Researcher: The target, a CZB domain-containing protein, has a single tryptophan, and it lies in the mostly helical site covered by a three-helix minibinder.

The target sequence is PAHVIEKDAEEYCHLGLWLRGEGKQRFGATPQFTRLLTRHERIHQISRAAKLHFDAGDADGAMEQGKLLDMENGLLLTELLAITVNHHQREGTRNFFS

The starting binder is SDDEDLLEILEILFKFTNDIVDEVFLPDADPKTKKAVKKILKNRKKKRVKKALAKLLKRNAGKSTAKQQKKLVKMVNKELKKI

Predicted structure:
């Protein structure tokens, strides 16, 4: 089953489930969490756009979306790591990473 | 636990990458080709995690001790080996 390109896949993918459940419960009040949500949704949108270009035989369009997807995935990784690592520290050092 | 949280997040990120390969980049590729590509991307993403960690530590130099930084690096490397 499609967990990336399907309509509303943001709600069913493993990251989406975590963001709506445990992730929201633990980190939902932080400004970094909102950015994470927005980036996650954008990645699904770019993935669907890339798929449309591939299916239409538009290699240039697909390549453009693929490059954007790679960049957005890198930013997502950094943001998610920062949130996780900051929370892993004791509360006295919670804002260790901004 | 905090170790389990980090492992869970890393596994979610790597799973997400695999799903993108399966659905967007190589939906019709044979299993052998998909496995090879996923392995390359897995190793690339492990390097990206280590690089992102190094960048985070550099950006926050002076807000943490060398001991704290070494412990965090060891913990991240430990969890990456499980993937």
């Amino acid at each position: 089953p499609a967990h990336v390109i399907e309509k509303d896949a943001e709600e069913y993918c493993h990251l989406g489930l975590w963001l709506r459940g445990e992730g929201k419960q633990r980190f939902g009040a932080t400004p970094q969490f909102t950015r994470l949500l927005t980036r996650h949704e954008r990645i699904h949108q770019i993935s669907r756009a890339a798929k449309l270009h591939f299916d239409a035989g538009d290699a240039d369009g697909a390549m453009e979306q693929g490059k954007l997807l790679d960049m957005e995935n890198g930013l997502l990784l950094t943001e998610l790591l920062a949130i996780t690592v900051n929370h892993h520290q004791r509360e006295g050092t919670r804002n260790f990473f901004s | 636990s905090d170790d389990e949280d980090l492992l869970e997040i890393l596994e979610i990120l790597f799973k997400f990458t695999n799903d993108i390969v399966d659905e967007v980049f190589l939906p019709d590729a044979d299993p052998k080709t998909k496995k090879a590509v996923k392995k390359i991307l897995k190793n690339r993403k492990k390097k990206r995690v280590k690089k992102a960690l190094a960048k985070l530590l550099k950006r926050n130099a002076g807000k943490s001790t060398a001991k704290q930084q070494k412990k965090l690096v060891k913990m991240v490397n430990k969890e990456l080996k499980k993937i």

Modeller: Every structure and binding effect here is inferred by computation, not observed. The binder's first helix lies across that tryptophan, Trp18, and neighbouring leucines, while its second forms salt bridges with target Asp70. Each step mutates the running best binder.

Researcher: Does p.Asp5Arg/p.Glu8Lys/p.Lys15Arg gain or lose affinity compared with the start?

Modeller: Neither; predicted affinity holds, and the start stays. In helix 1, Lys8 turns a repulsion with target Glu22 into a salt bridge, and Arg15 hydrogen-bonds to target His14. But Arg5 trades a salt bridge with target Arg26 for repulsion, so the effects may cancel.

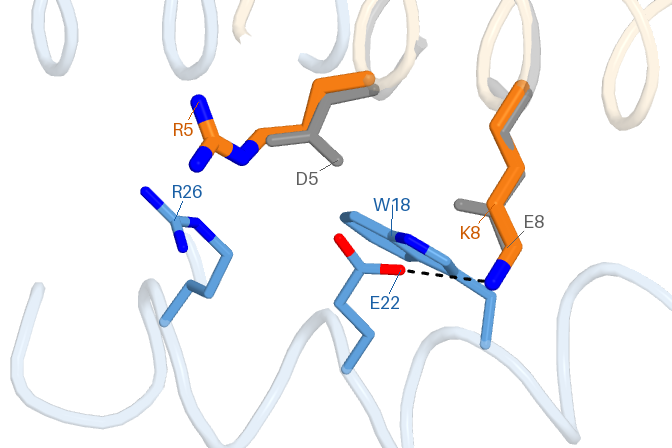
Mutations p.Asp5Arg/p.Glu8Lys, with old side chains gray, new ones orange, and target Trp18, Glu22 and Arg26 blue. Dashes in these pictures mark polar contacts in a single prediction; the text follows the consensus of the predictions, so the two can differ.

Researcher: Does p.Glu8Asn/p.Lys15Asn/p.Lys63Leu outperform the running best?

Modeller: It is predicted to, and is carried forward. Asn8 removes the negative charge beside target Glu22, and Asn15 only grazes target His14. Loop residue 63 exchanges contact with target Phe96 for a backbone hydrogen bond to Thr93. Charge relief may help, though no mutation is isolated.

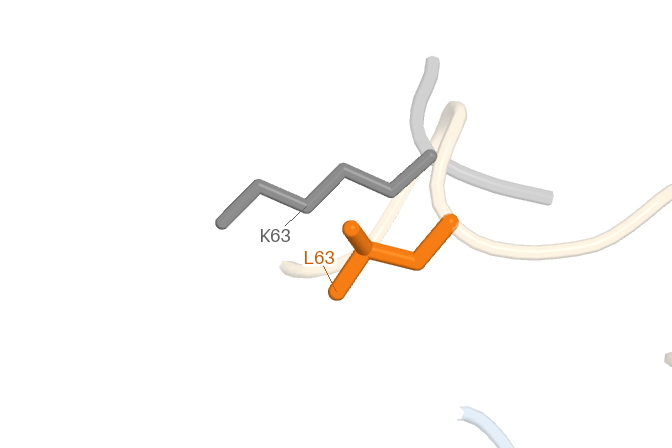
Mutation p.Lys63Leu, with the old binder laid onto the new pose and no target residue near enough to draw.

Researcher: Keep or toss p.Asp3Arg/p.Leu57Phe/p.Leu63Arg?

Modeller: Toss; modelled binding worsens. Arg3 loses the aspartate's hydrogen bond to target His88, and Arg63 rests on target Gln89 instead of bonding to Thr93. Position 57 remains peripheral, so the lost bonds are the likelier cause.

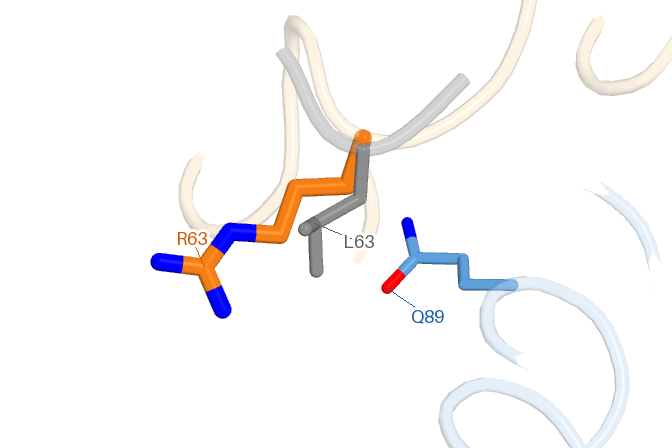
Mutation p.Leu63Arg beside target Gln89.

Researcher: Is affinity gained or lost with p.Phe25Leu/p.Arg48Ser/p.Leu63Ala?

Modeller: Predicted affinity falls sharply. No reliable pose emerges, so only the old contacts offer clues. Binder Phe25 lies against target Phe54 and Leu69, and binder Arg48 pairs with target Asp70. Leucine offers less surface, and serine cannot form that salt bridge.

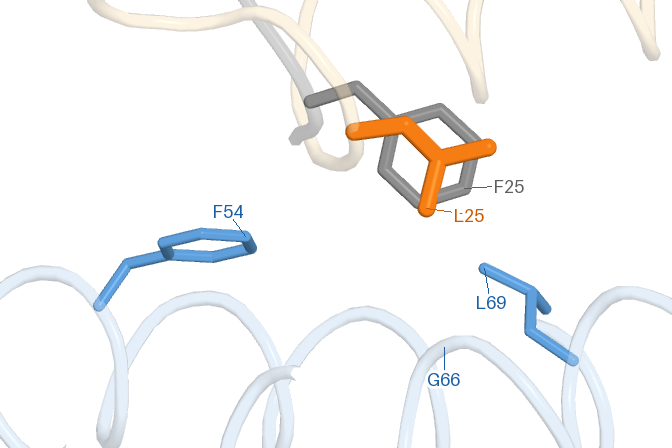
Mutation p.Phe25Leu with target Phe54, Gly66 and Leu69.

Researcher: Is it fair to say p.Lys45Glu/p.Ser64Gly/p.Leu72Asp beats the running best?

Modeller: No; it is computed to be on par, and is set aside. In helix 3, Asp72 trades packing against target Val85 for hydrogen bonds to His88 and Gln89. That may offset Glu45 approaching the like-charged target Asp70, and Gly64 losing serine's bond to target Gln89.

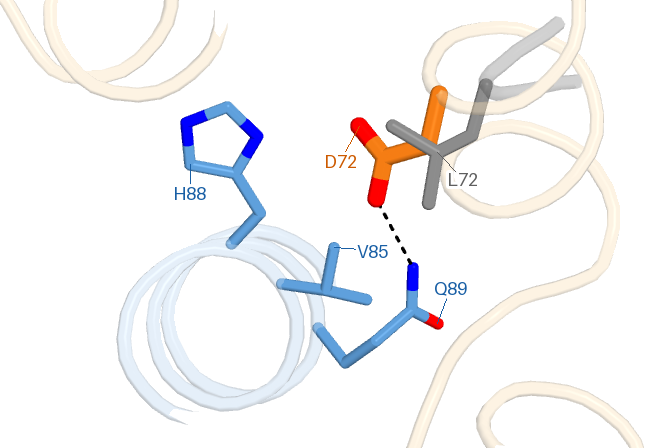
Mutation p.Leu72Asp with target Val85, His88 and Gln89.

Researcher: And p.Ile9Leu/p.Glu23Val/p.Val24Ala: keep or toss?

Modeller: Toss; expected binding is far worse, and the binder cannot be placed with confidence. Its Glu23 ordinarily hydrogen-bonds to the backbone of target His3, Val4 and Ile5, which valine's side chain cannot do. Ala24 also offers less to target Ser47, Ala50 and Phe54, and Leu9 reshapes the side chain facing target Trp18.

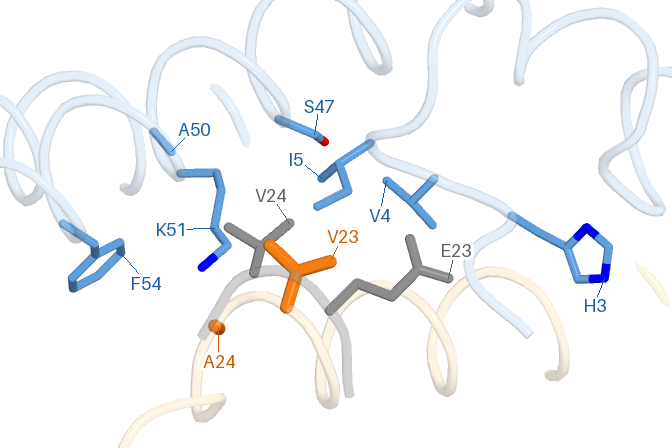
Mutations p.Glu23Val/p.Val24Ala laid onto the earlier pose, near target His3, Val4, Ile5 and Phe54.

Researcher: Does p.Glu23Leu/p.Lys45Phe/p.Leu72Gly raise or lower affinity?

Modeller: It lowers predicted affinity greatly. Leu23 loses those backbone bonds, making a main-chain bond with target Lys51 instead. Phe45 leaves target Leu77, and Gly72 gives up target Val85 and His88. All three helices lose contacts, so the blame may be shared.

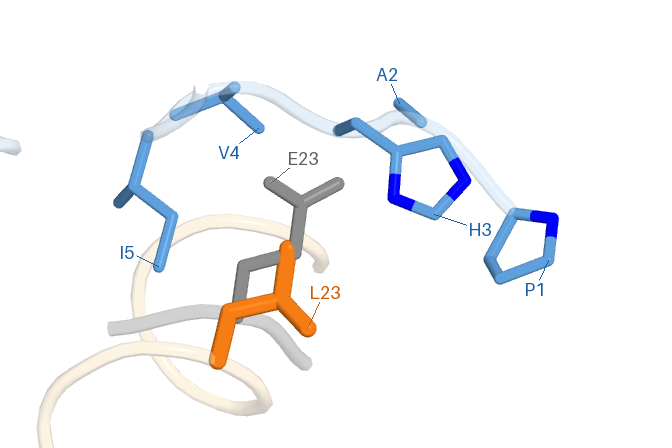
Mutation p.Glu23Leu beside target Pro1 through Ile5.

Researcher: Does p.Asp2Asn/p.Pro27Leu/p.Val49Ala do better than the running best?

Modeller: No; it is predicted to do far worse, with no trustworthy pose. Beforehand, binder Asp2 bonds to target His87, binder Val49 meets target Leu77, and binder Pro27 skims target Lys51. Lost packing or a loosened loop could matter, but the cause is unresolved.

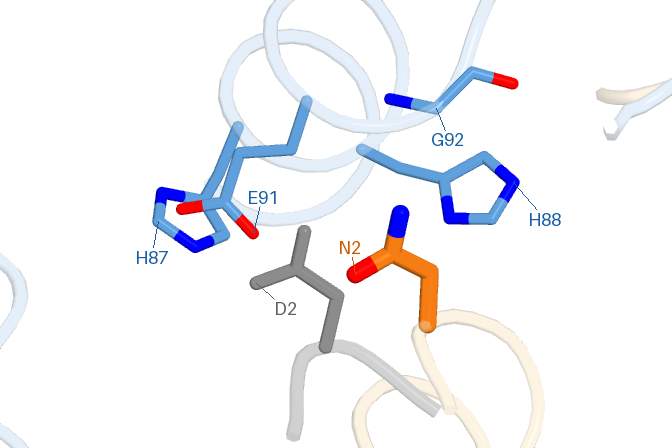
Mutation p.Asp2Asn with target His87, His88 and Glu91.

Researcher: Binding-wise, keep or toss p.Asp2Ser/p.Asp28Lys/p.Gln68Glu?

Modeller: Keep; modelled binding improves, making this the running best. Ser2 stays against target His88 and, despite losing the bond to His87, removes a charge near target Glu91. Asparagine would remove it too, so that is at best a partial explanation. Binder positions 28 and 68 make no lasting contact before or after.

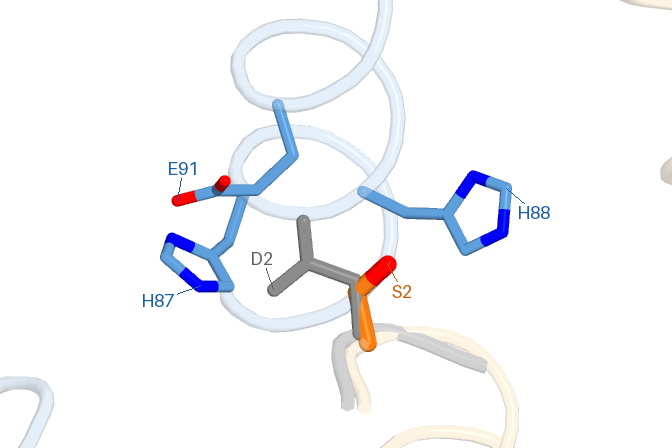
Mutation p.Asp2Ser with target His87, His88 and Glu91.

Researcher: Does p.Leu6Val/p.Leu13Phe gain or lose affinity?

Modeller: It gains predicted affinity and becomes the running best. Midway along helix 1, Phe13 keeps target Leu77 and Leu80 and also reaches Asn73 and Leu76. Val6 touches target Thr84 as well as Val85. The larger ring and shorter valine may together seat the helix more snugly.

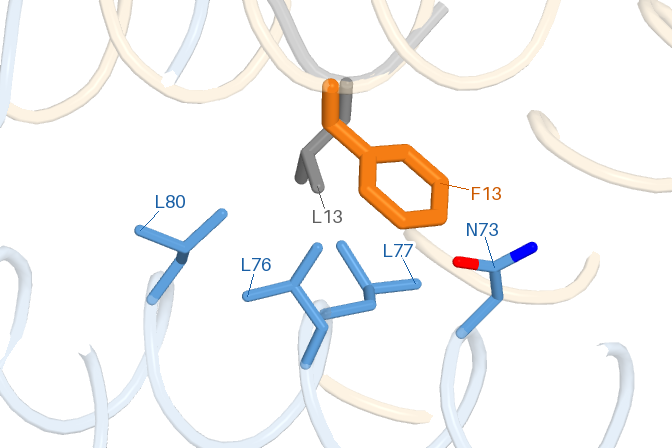
Mutation p.Leu13Phe with target Asn73, Leu76, Leu77 and Leu80.

Researcher: Would p.Phe16Tyr/p.Ala52Leu/p.Gln69Val outperform that?

Modeller: No; it is computed to fall far short. Binder Phe16 sits among target Cys13, Leu15, His40, Ile43, His44 and Leu76. Tyrosine loses His44, and its hydroxyl may be costly to bury there. Leu52 and Val69 add packing, against target Leu77 and Phe96 respectively, but neither can be cleared of blame.

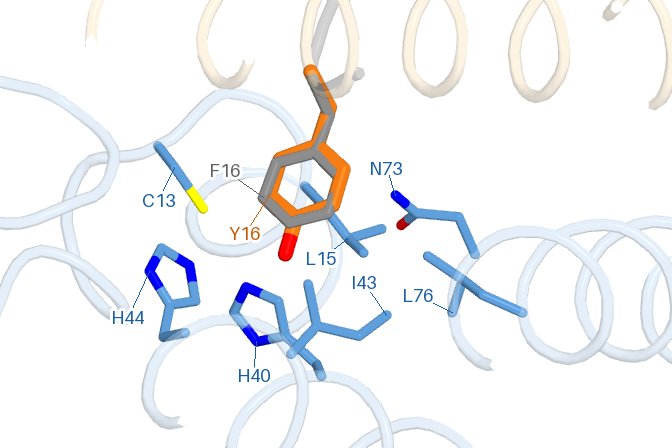
Mutation p.Phe16Tyr among target Cys13, His40, Ile43, His44 and Leu76.

Researcher: Keep or toss p.Asp3Met/p.Ile9Ala/p.Asn18Met?

Modeller: Either; expected binding is about the same, so the running best stands. Met3 retains contact with target His88, and position 18 stays off the interface. Ala9 surrenders isoleucine's packing against target Trp18, Leu80, Leu81 and Thr84; the contacts do not explain why that is tolerated.

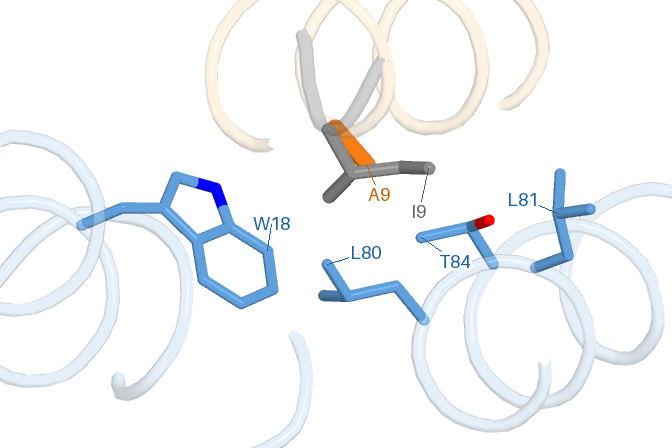
Mutation p.Ile9Ala with target Trp18, Leu80, Leu81 and Thr84.

Researcher: Does affinity rise or fall with p.Asp3Glu/p.Leu56Ile?

Modeller: Neither, by prediction, and the running best stays. Glu3 loses the hydrogen bond to target His88 but still touches it. In helix 2, Ile56 covers target Leu81, Ala82 and Val85 as leucine does, consistent with their similar chemistry.

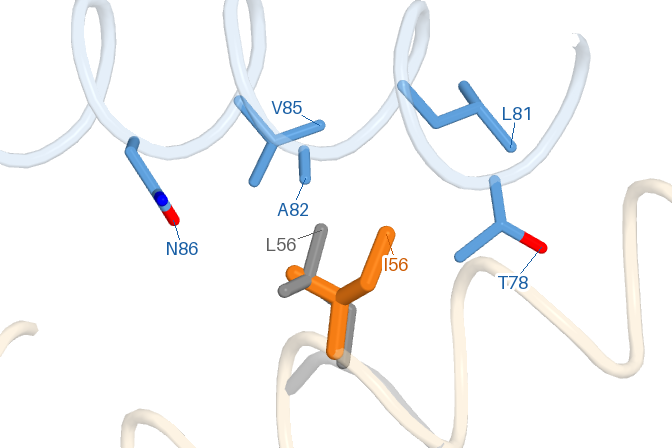
Mutation p.Leu56Ile with target Leu81, Ala82 and Val85.

Researcher: Is p.Asp3Arg/p.Val6His an improvement on the running best?

Modeller: No; modelled binding is much weaker. Arg3 again abandons target His88. His6 hydrogen-bonds to target Thr84 but loses Val85, suggesting that a polar ring suits this spot less than valine.

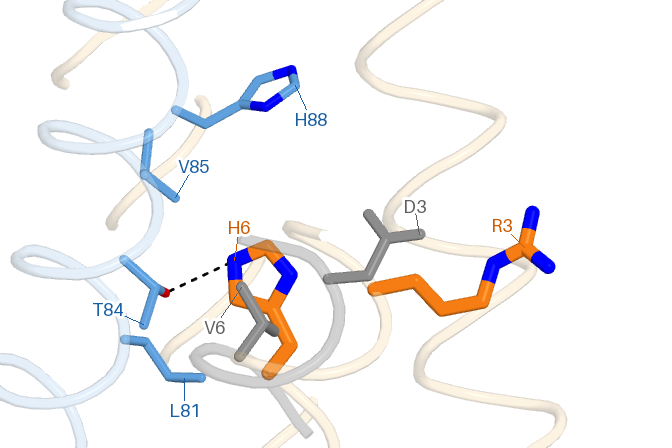
Mutations p.Asp3Arg/p.Val6His with target Thr84, Val85 and His88.

Researcher: What about p.Asp3His/p.Glu23Gln/p.Asn60His: keep or toss?

Modeller: Toss; predicted binding worsens. Gln23 stays against target Val4 but loses the bonds to the target's backbone, which may prefer a charged acceptor. Binder His3 loses target His88, while His60 keeps the bond to target Gln89 but not to Asn86.

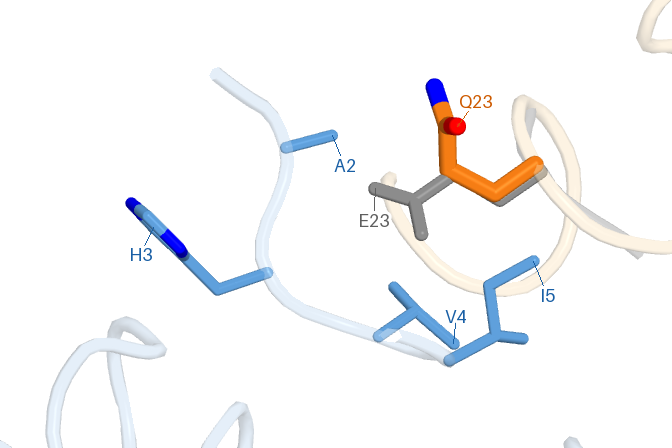
Mutation p.Glu23Gln beside target Ala2 through Ile5.

Researcher: Does p.Ser2Tyr/p.Arg48Trp/p.Leu63Trp gain or lose affinity?

Modeller: It loses computed affinity. All three aromatics add packing, but Tyr2 loses serine's bond to target Glu91, Trp48 replaces the salt bridge to target Asp70 with hydrogen bonds, and Trp63 drops the bond to target Thr93. Extra bulk apparently does not repay those losses.

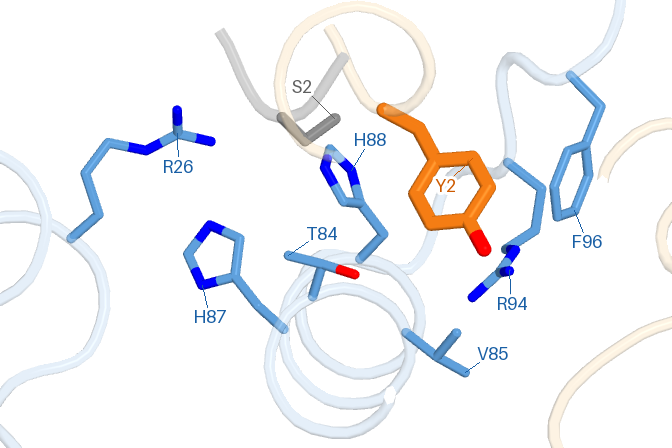
Mutation p.Ser2Tyr with target Thr84, Val85, His88 and Phe96.

Researcher: Which design comes out best overall?

Modeller: The one carrying p.Asp2Ser/p.Leu6Val/p.Glu8Asn/p.Leu13Phe/p.Lys15Asn/p.Asp28Lys/p.Lys63Leu/p.Gln68Glu. It is predicted to bind far better than the start, with a confidently modelled interface.

Its sequence is SSDEDVLNILEIFFNFTNDIVDEVFLPKADPKTKKAVKKILKNRKKKRVKKALAKLLKRNAGLSTAKEQKKLVKMVNKELKKI

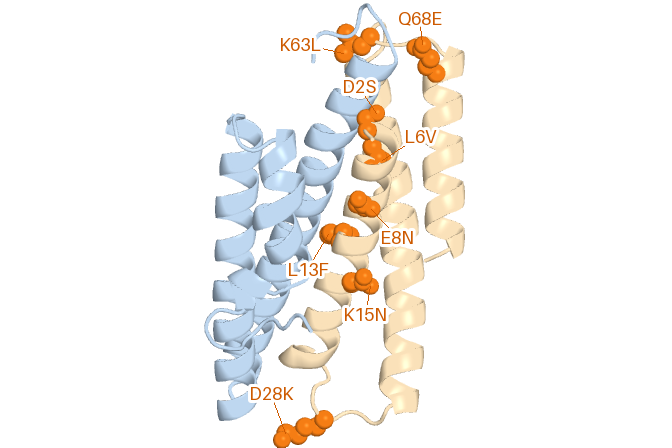
The final complex, with the target pale blue, the binder pale orange, and side chains that differ from the start as orange spheres.

Researcher: What does this target want from a binder?

Modeller: Since mutations come in groups, each preference is an inference. The predictions favor a nonpolar face on helix 1: compact Val6, Phe13 against the target's leucines, Phe16 in the histidine-lined pocket, and Val24 and Phe25 by target Phe54. Around it they favor polar anchors: Glu23 for the target's N-terminal backbone, Arg44 and Arg48 for target Asp70, and a residue at position 3 that stays on target His88. Neutral side chains at binder positions 2 and 8 appear to suit the nearby target glutamates, and Leu63 keeps the loop bonded to target Thr93.

They disfavor designs that replace Glu23 or Arg48, add a hydroxyl at 16, or put histidine at 6 or arginine or histidine at 3.